The starting design is a 67-residue helical minibinder set against a peptidyl-prolyl cis-trans isomerase from Parabacteroides. All structures and outcomes here are computed predictions, with nothing measured in a laboratory.

Target sequence: MRSIYAVACSAMVMLSAFTACSNDDNNSFELTPEQIAHYEKNREYIREKKQEKDADGKLVYEQLVKYGDTTLYRVIDRKAETPKYPTSSSNLNFELDGHFIDGTTFQNKIKENFVVGNLITGLKGVILETSVGDSIEAILPSTLGYDYQLGQGNIPFGSTLIFNYRVEEAK

Starting binder sequence: MSKEERIKKIIELVENGQEEEALKLLRESSHSTKTAVFFYFLREARNEEHADLVFSVLYEEYKANLQ

The two are predicted to dock like this:
Amino acid sequence: MRSIYAVACSAMVMLSAFTACSNDDNNSFELTPEQIAHYEKNREYIREKKQEKDADGKLVYEQLVKYGDTTLYRVIDRKAETPKYPTSSSNLNFELDGHFIDGTTFQNKIKENFVVGNLITGLKGVILETSVGDSIEAILPSTLGYDYQLGQGNIPFGSTLIFNYRVEEAK
Amino acid sequence: MSKEERIKKIIELVENGQEEEALKLLRESSHSTKTAVFFYFLREARNEEHADLVFSVLYEEYKANLQ
Repeated sequence: MRSIYAVACSAMVMLSAFTACSNDDNNSFELTPEQIAHYEKNREYIREKKQEKDADGKLVYEQLVKYGDTTLYRVIDRKAETPKYPTSSSNLNFELDGHFIDGTTFQNKIKENFVVGNLITGLKGVILETSVGDSIEAILPSTLGYDYQLGQGNIPFGSTLIFNYRVEEAK
Repeated sequence: MSKEERIKKIIELVENGQEEEALKLLRESSHSTKTAVFFYFLREARNEEHADLVFSVLYEEYKANLQ
């Protein structure tokens, strides 16, 4: 079961908020204390990473402000002599893995073939800004994460997603 | 004021930069109203700054209940 709460909140909660619920308005949709704490912890991780500096006092992560939130990324291993950037229509051959802020893996390393435009919003954004061949760490706010990707398992509402990827080929 | 009218008013205040008034009204609102405004900014408006502002009230409430 994918994260029903996250998906339902995109459609159902917004509809409930703007339609007069004829019953149970006080109890229609609530965030549990656990969900509130989880969301805050995951947002705080991003706020802290936005401020993280290396030994030279320079920010560790690039900030991509797009699609209504901020995705963070950095080049772990730069391989390309001349950068080559995918486009939204590119067919990628890439490897990718993903974990939560507590280090728990939600996606074991895989090699996959995807069209850039079909990727979740945060990955699409950062892949367009990074070179084929480079190894990238990307930190996605939950708002830019997987919406309806079947097979992603249960990703709780509000989870920050930390991906490591390398685009091996973009056609 | 109906729940819908309150939600629309809070959204308007946030969008107009009237943060103090928005937060006052939001703090007086039910949990479901706070949640509805939060998800509007998170999912519909897709404005992380506004969503975070509204979320701060939910988080204040959460912390108060930990005492």

On the binder's third helix, Phe38, Phe39 and Leu42 gather around target Phe157, while His31 hydrogen-bonds to the backbone of target Leu31. On the fourth, Phe55, Tyr59 and Tyr62 lie along a target helix, and Glu48 and Asp52 form salt bridges with target Arg43. Each mutant is made from the best design so far, called the template, and compared with it. Residues belong to the binder unless marked as the target's.

What does Asn47→Tyr/Tyr62→Glu do? Loop residue Asn47 grazes target Gly68, and Tyr62 covers target Pro33, Ile36 and Ala37.

Prediction: The modelled interface deteriorates sharply. Tyr47 remains marginal, while Glu62 keeps target Pro33 and Ile36 but loses Ala37. A carboxylate probably suits this nonpolar patch less than a ring does, though the two mutations are not separated.

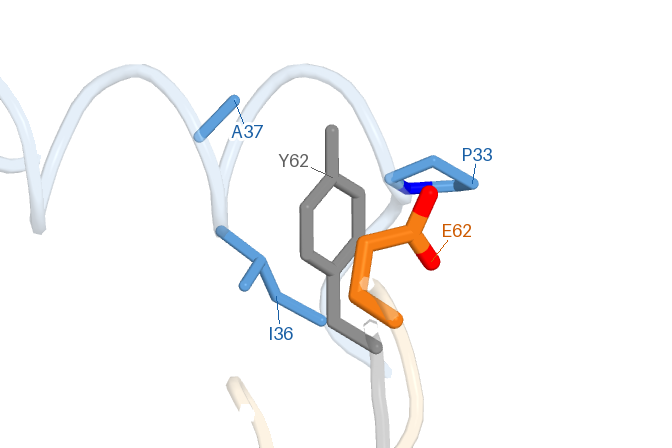
Tyr62→Glu beside target Pro33, Ile36 and Ala37, with the old side chain gray, the new one orange and target residues blue. These views use one predicted model apiece and draw its polar contacts as dashes; the text goes by what most predictions agree on, which may be fewer bonds.

How does Ser30→Tyr/Tyr59→Leu fare? Ser30 sits in a loop without a steady partner, and Tyr59 rests against target Glu40.

Prediction: The modelled interface deteriorates. Tyr30 finds no partner, Leu59 still meets target Glu40, and Thr35 gains a hydrogen bond to the backbone of target Phe29. These contacts do not explain the decline.

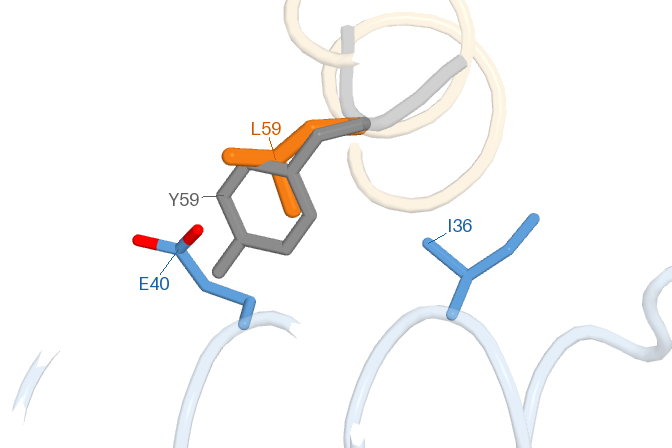
Tyr59→Leu with target Ile36 and Glu40.

Phe38 nestles among target Leu31, Tyr39 and Phe157, and Tyr62 covers the patch around target Pro33. What follows from Phe38→Ile/Tyr62→Lys?

Prediction: The modelled interface deteriorates so far that the binder cannot be placed reliably. Losing an aromatic ring from each contact helix plausibly removes too much nonpolar packing.

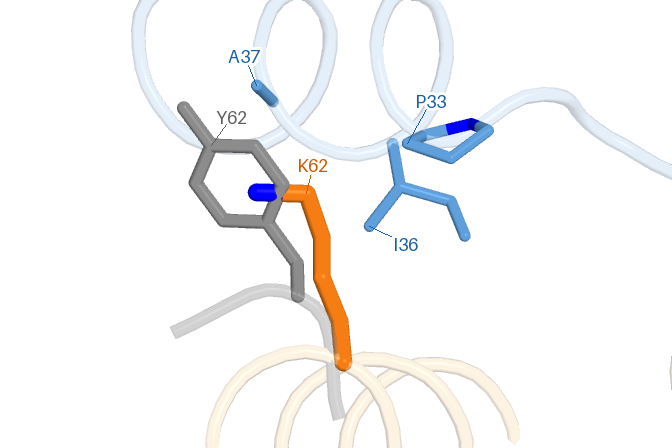
Tyr62→Lys with target Pro33, Ile36 and Ala37.

What about Glu44→Pro/Tyr59→Leu? Glu44, late in the third helix, touches target Met14, and Tyr59 touches target Glu40.

Prediction: This mutant's modelled interface deteriorates. Pro44 only brushes target Tyr148, Leu59 stays on target Glu40, and Ser32 picks up target Glu30. Proline may strain the helix, although Leu59, now present in two declines, could also contribute.

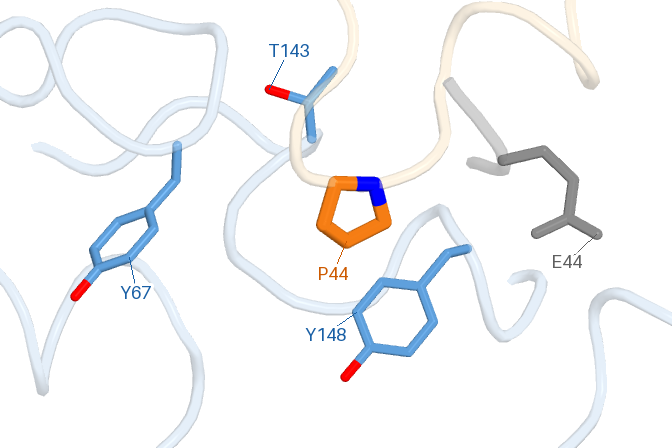
Glu44→Pro near target Tyr67, Thr143 and Tyr148, with the old binder laid onto the new pose.

Does Lys3→Asn/Phe39→Ile matter? Lys3, in the first helix, skims target Asp25, while Phe39 contacts target Leu31 and Phe157.

Prediction: The modelled interface is essentially unchanged, and the starting design remains the template. Asn3 has no steady contact, and Ile39 meets target Phe29 and Phe157. Position 39 apparently accepts a branched hydrophobic side chain in place of a ring.

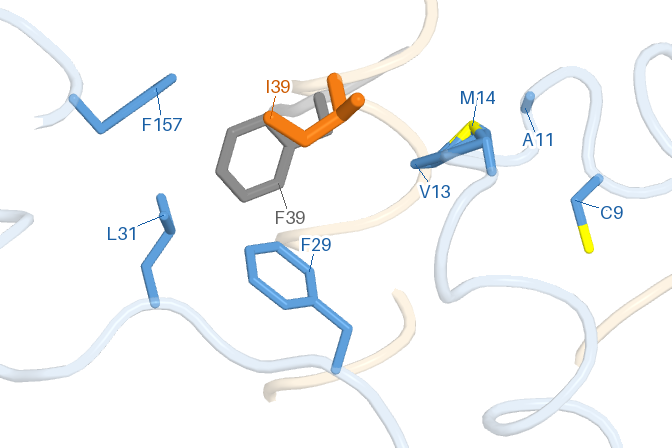
Phe39→Ile among target residues including Phe29, Leu31 and Phe157.

In the fourth helix, Glu49 has no steady partner and Asp52 pairs with target Arg43. What is the effect of Glu49→Lys/Asp52→Glu?

Prediction: The modelled interface improves, and both mutations enter the template. Glu52 forms salt bridges with target Arg43 and Arg47 and a hydrogen bond with target Tyr39, despite approaching the like charge of target Glu40. Ser32 also gains target Glu30. Glutamate's extra reach may help here, but an indirect contribution from Lys49, which has no steady contact, cannot be excluded.

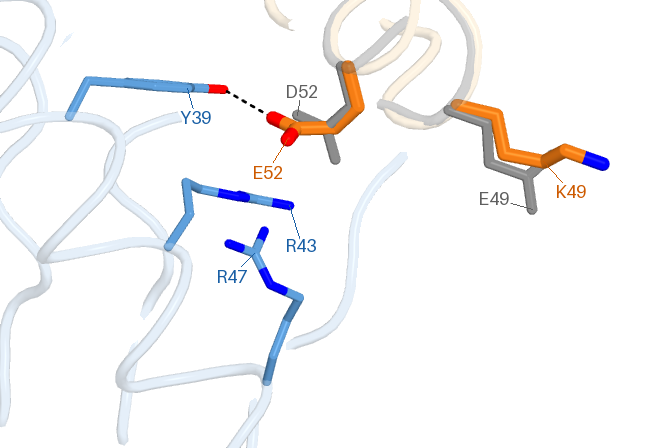
Glu49→Lys/Asp52→Glu with target Tyr39, Arg43 and Arg47.

What happens with Leu42→Trp/Phe55→Ala/Tyr62→Trp? Leu42 touches target Thr143 and Phe157, Phe55 spans target Ile36, Tyr39 and Glu40, and Tyr62 covers the patch around target Pro33.

Prediction: The modelled interface deteriorates severely, leaving no dependable pose. Alanine strips away a central ring and either tryptophan could crowd its site, so the cause cannot be assigned to one mutation.

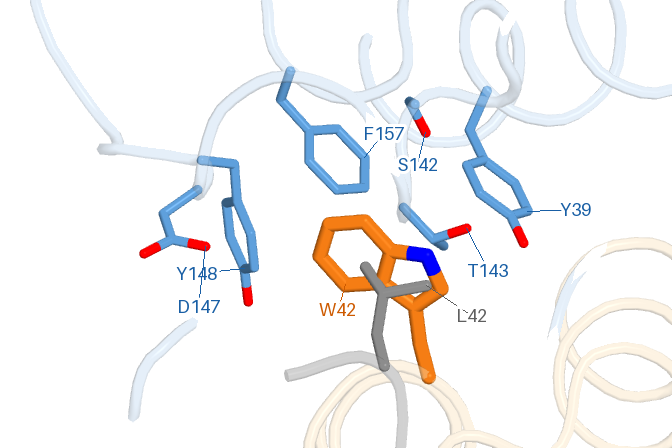
Leu42→Trp amid target residues including Thr143, Asp147 and Phe157.

Thr35, in the third helix, lies against target Phe29 and Glu30, and Tyr59 against target Glu40. How does Thr35→Phe/Tyr59→Arg compare?

Prediction: The modelled interface deteriorates greatly. Arg59 makes a salt bridge with target Glu40 but nears the positive target Arg47. Phe35 contacts target Glu30, Leu31 and Ile36, while His31 and Ser32 lose their hold on the target loop, including the backbone hydrogen bond. The bulky ring may wedge that loop away.

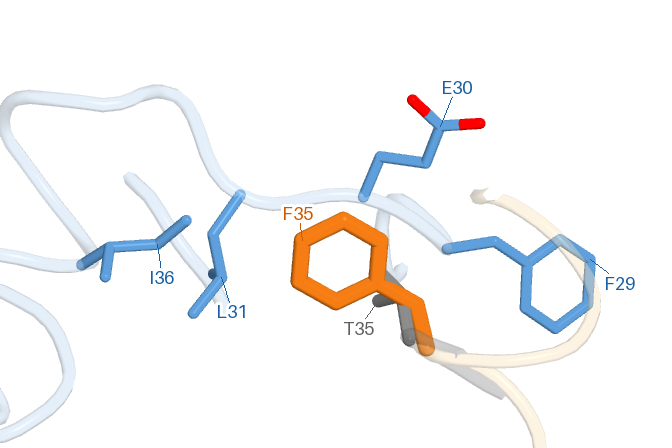
Thr35→Phe with target Phe29, Glu30, Leu31 and Ile36.

What if the same two residues, with the same partners, undergo Thr35→Ser/Tyr59→Leu?

Prediction: The modelled interface holds about level, and the template stays. Ser35 touches target Glu30 and hydrogen-bonds to the backbone of target Leu31. Leu59 keeps target Glu40, and Glu52 is no longer close to that charge. Either leucine costs little in this template or serine offsets it.

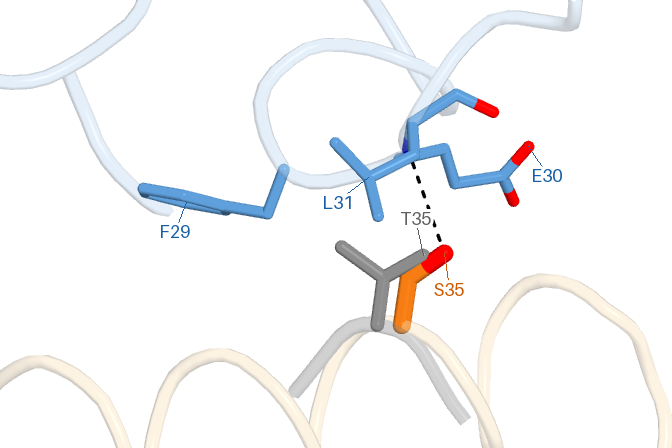
Thr35→Ser with target Phe29, Glu30 and Leu31.

The binder's own Arg43 touches target Phe18, and Phe55 spans target Ile36, Tyr39 and Glu40. What comes of Arg43→Met/Phe55→Val?

Prediction: The modelled interface deteriorates markedly, and the binder shifts. Met43 meets target Tyr148, and Val55 no longer reaches target Glu40. Tyr59 gains target Ala37, but Glu52 loses its hydrogen bond and Tyr62 leaves target Ile36. Valine may be too small to keep the fourth helix seated.

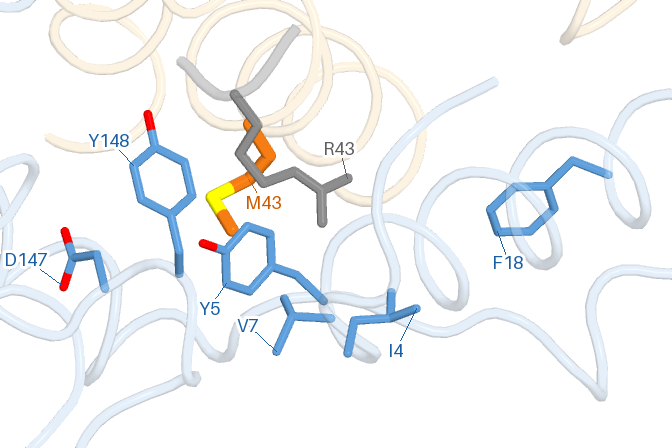
Binder Arg43→Met with target residues including Phe18, Asp147 and Tyr148.

What does Phe38→Ile/Glu48→Asp bring? Phe38 sits among target Leu31, Tyr39 and Phe157. Glu48 pairs with target Arg43, shares a backbone hydrogen bond with target Gly68 and lies against the like-charged target Asp69.

Prediction: The modelled interface deteriorates steeply, with no reliable placement. Both mutants carrying Ile38 have now lost the pose, suggesting that isoleucine cannot fill the ring's space, although Asp48 may share responsibility.

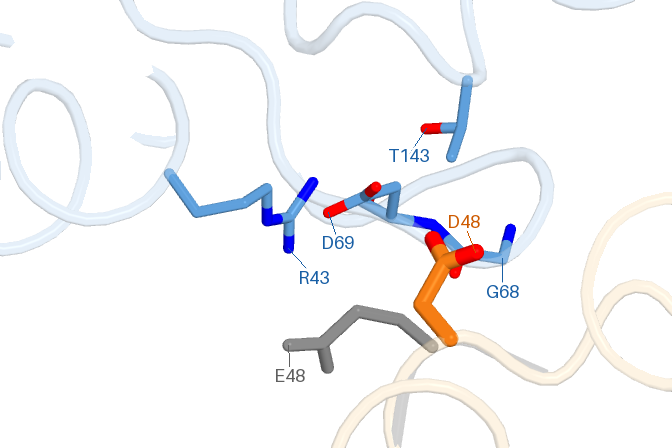
Glu48→Asp laid onto the earlier pose, with target Arg43, Gly68, Asp69 and Thr143.

How does Lys3→Gly/Phe38→Tyr/Leu58→Phe turn out? Lys3 has no steady contact in this template, Phe38 occupies its site by target Phe157, and Leu58 grazes target Leu31 and Ile36.

Prediction: No trustworthy pose emerges, and the modelled interface deteriorates badly. A buried hydroxyl at 38, crowding at 58 and a helix loosened by glycine are all possible causes.

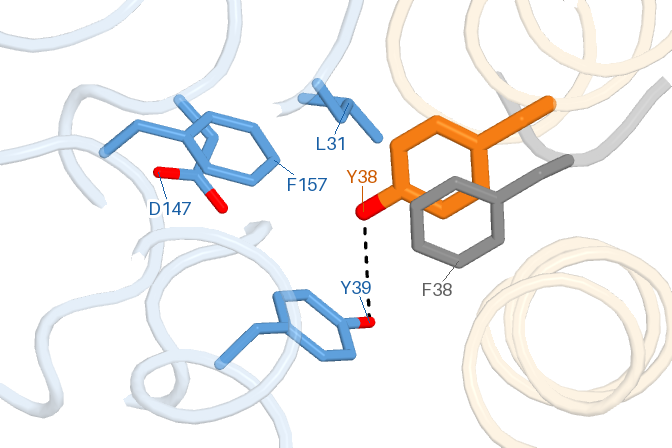
Phe38→Tyr with target Leu31, Tyr39, Asp147 and Phe157.

Thr35 contacts target Phe29 and Glu30, and Leu42 contacts target Thr143 and Phe157. Where does Thr35→Leu/Leu42→Val lead?

Prediction: The modelled interface deteriorates substantially as the pose moves. Val42 loses target Phe157 and only skims target Thr143 and Asp147. Leu35 meets target Glu30 and Leu31, while His31 and Ser32 release that loop. The same loss accompanied Phe35, which points to limited room at this position.

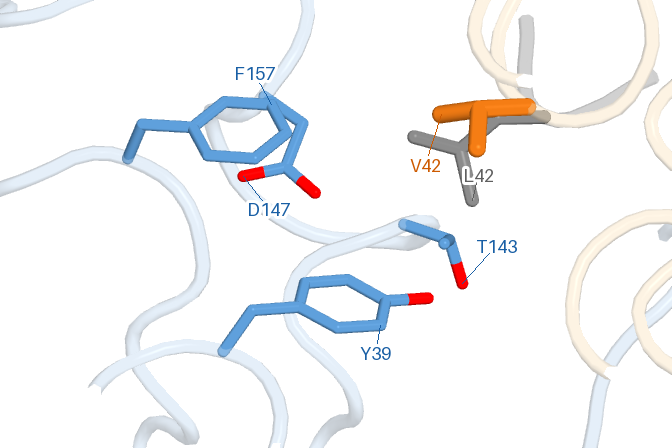
Leu42→Val with target Tyr39, Thr143, Asp147 and Phe157.

What is expected of Glu48→Asp/Tyr59→Gln? Glu48 engages target Arg43, Gly68 and Asp69, and Tyr59 leans on target Glu40.

Prediction: The modelled interface deteriorates drastically, and the binder's position becomes uncertain. Aspartate may keep the repulsion from target Asp69 while reaching target Arg43 less easily, but the lost ring at 59 could matter too.

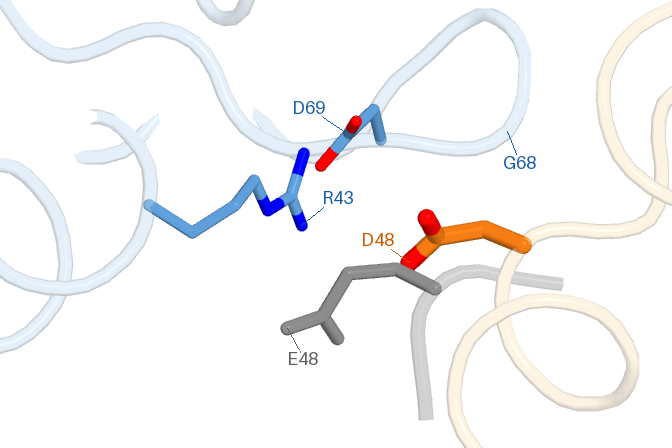
Glu48→Asp with target Arg43, Gly68 and Asp69.

Phe38 touches target Leu31 and Phe157, Phe55 touches target Ile36 and Glu40, and both meet target Tyr39. What does Phe38→Leu/Phe55→Asp do?

Prediction: The modelled interface deteriorates heavily and has no convincing pose. Removing both rings around target Tyr39, and putting a charge beside target Ile36, probably breaks up the hydrophobic centre.

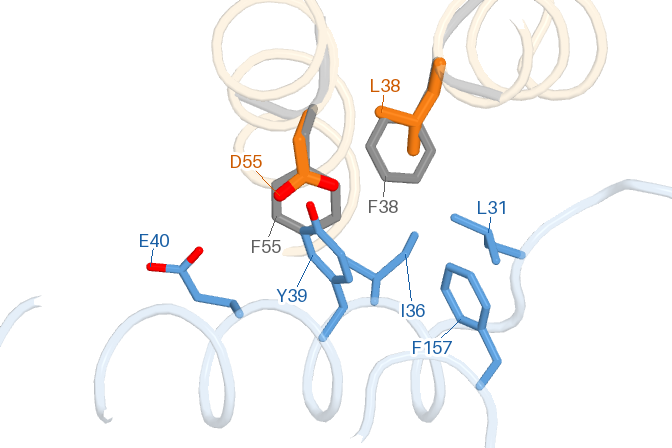
Phe38→Leu/Phe55→Asp laid onto the earlier pose, with target Leu31, Ile36, Tyr39, Glu40 and Phe157.

What about Glu48→Ile/Glu52→Asp? Both glutamates pair with target Arg43. Glu48 also adjoins target Gly68 and Asp69, while Glu52 reaches target Tyr39 and Arg47.

Prediction: The modelled interface improves, making this mutant the template. Ile48 rests against target Arg43 and Asp69, and Asp52 only brushes target Tyr39 and Arg43, so the salt bridges from both positions are gone. Replacing a negative charge beside target Asp69 with nonpolar packing plausibly outweighs that loss.

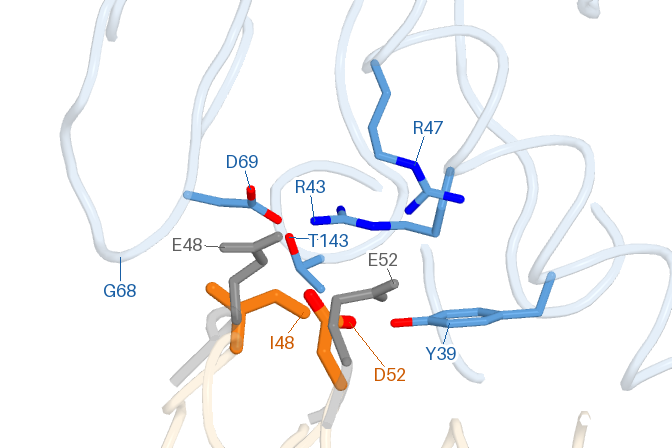
Glu48→Ile/Glu52→Asp with target residues including Tyr39, Arg43 and Asp69.

Phe38 contacts target Leu31, Tyr39 and Phe157, and Ile48 contacts target Arg43 and Asp69. How does Phe38→Leu/Ile48→Leu fare?

Prediction: The modelled interface deteriorates strongly. Leu38 keeps only a glancing contact with target Leu31, and Leu48 keeps only target Asp69. Ser32, Leu42 and binder Arg43 also lose contacts. The underfilled site at 38 is the likelier cause, consistent with the other mutants that shrink this residue.

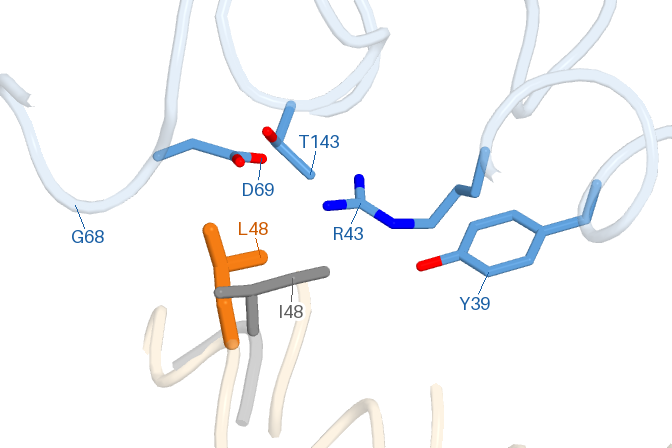
Ile48→Leu with target residues including Arg43, Gly68 and Asp69.

What results from Glu44→Ile/Phe55→Pro? Glu44 now touches target Phe18, and Phe55 still spans target Ile36, Tyr39 and Glu40.

Prediction: With the binder no longer reliably placed, the modelled interface deteriorates severely. Proline removes the ring and a backbone hydrogen-bond donor within the fourth helix, probably harming both packing and shape. The part played by Ile44 is unresolved.

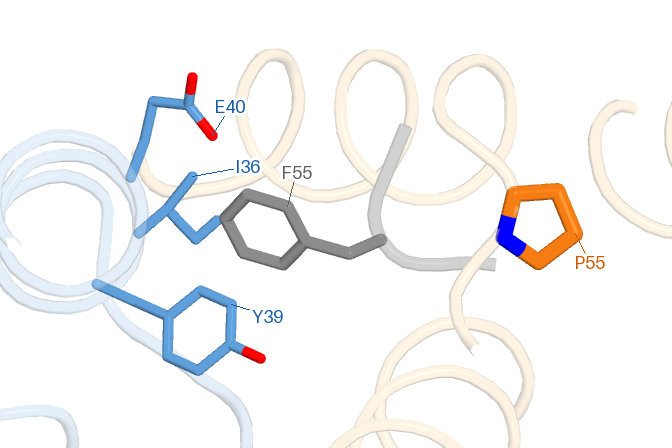
Phe55→Pro laid onto the earlier pose, with target Ile36, Tyr39 and Glu40.

Ile48 rests on target Arg43 and Asp69, Asp52 grazes target Tyr39 and Arg43, and Leu66, in the tail, has no steady partner. What follows from Ile48→Pro/Asp52→Glu/Leu66→Gln?

Prediction: The modelled interface improves, and all three mutations are kept. In a shifted pose, Pro48 fits against target Gly68, Asp69 and Thr143, Glu52 restores a salt bridge with target Arg43, and Gln66 stays free. Thr35 gains target Leu31, binder Arg43 gains target Leu150, and Arg46 gains target Tyr148. Proline is often tolerated near a helix's start and may help seat this one, though no mutation can be credited alone.

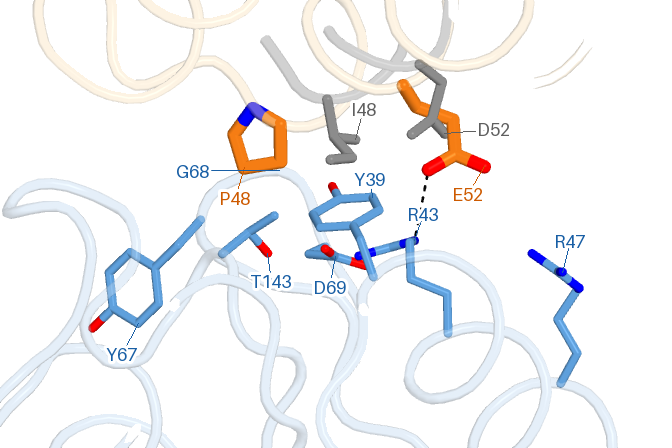
Ile48→Pro/Asp52→Glu with target residues including Arg43, Gly68, Asp69 and Thr143.

This last mutant is the best design overall, with a confidently predicted interface that improves greatly on the start. Its net changes are Glu48→Pro/Glu49→Lys/Asp52→Glu/Leu66→Gln.

Final binder sequence: MSKEERIKKIIELVENGQEEEALKLLRESSHSTKTAVFFYFLREARNPKHAELVFSVLYEEYKANQQ

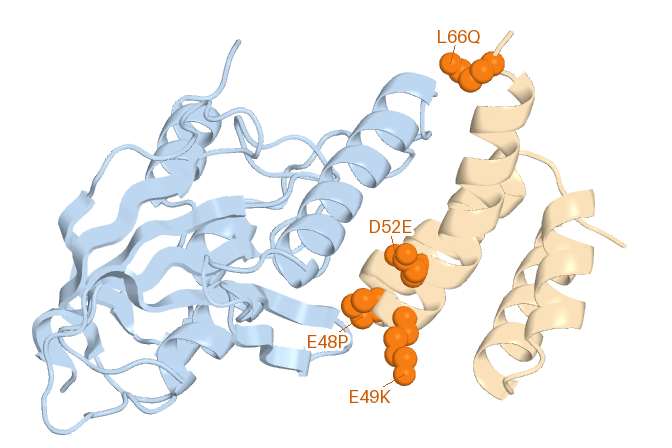
The final complex, with the target pale blue, the binder pale orange and side chains that differ from the start as orange spheres.

Against this target, the predictions favor an aromatic core: Phe38 among target Leu31, Tyr39 and Phe157, Phe55 across target Ile36, Tyr39 and Glu40, and Tyr62 over target Pro33, Ile36 and Ala37. Around it they favor leucine at 42, a hydrophobic residue at 39 and, less firmly, tyrosine at 59. A small threonine or serine at 35 appears to leave His31 free to bond with the target backbone. Position 48 does best uncharged, as proline or isoleucine, and glutamate at 52 can reach target Arg43.

The predictions disfavor replacing the core rings, adding bulk at 35, placing an acid beside target Asp69 and putting proline in mid-helix. Because every mutant combines mutations, these preferences for single positions remain inferences.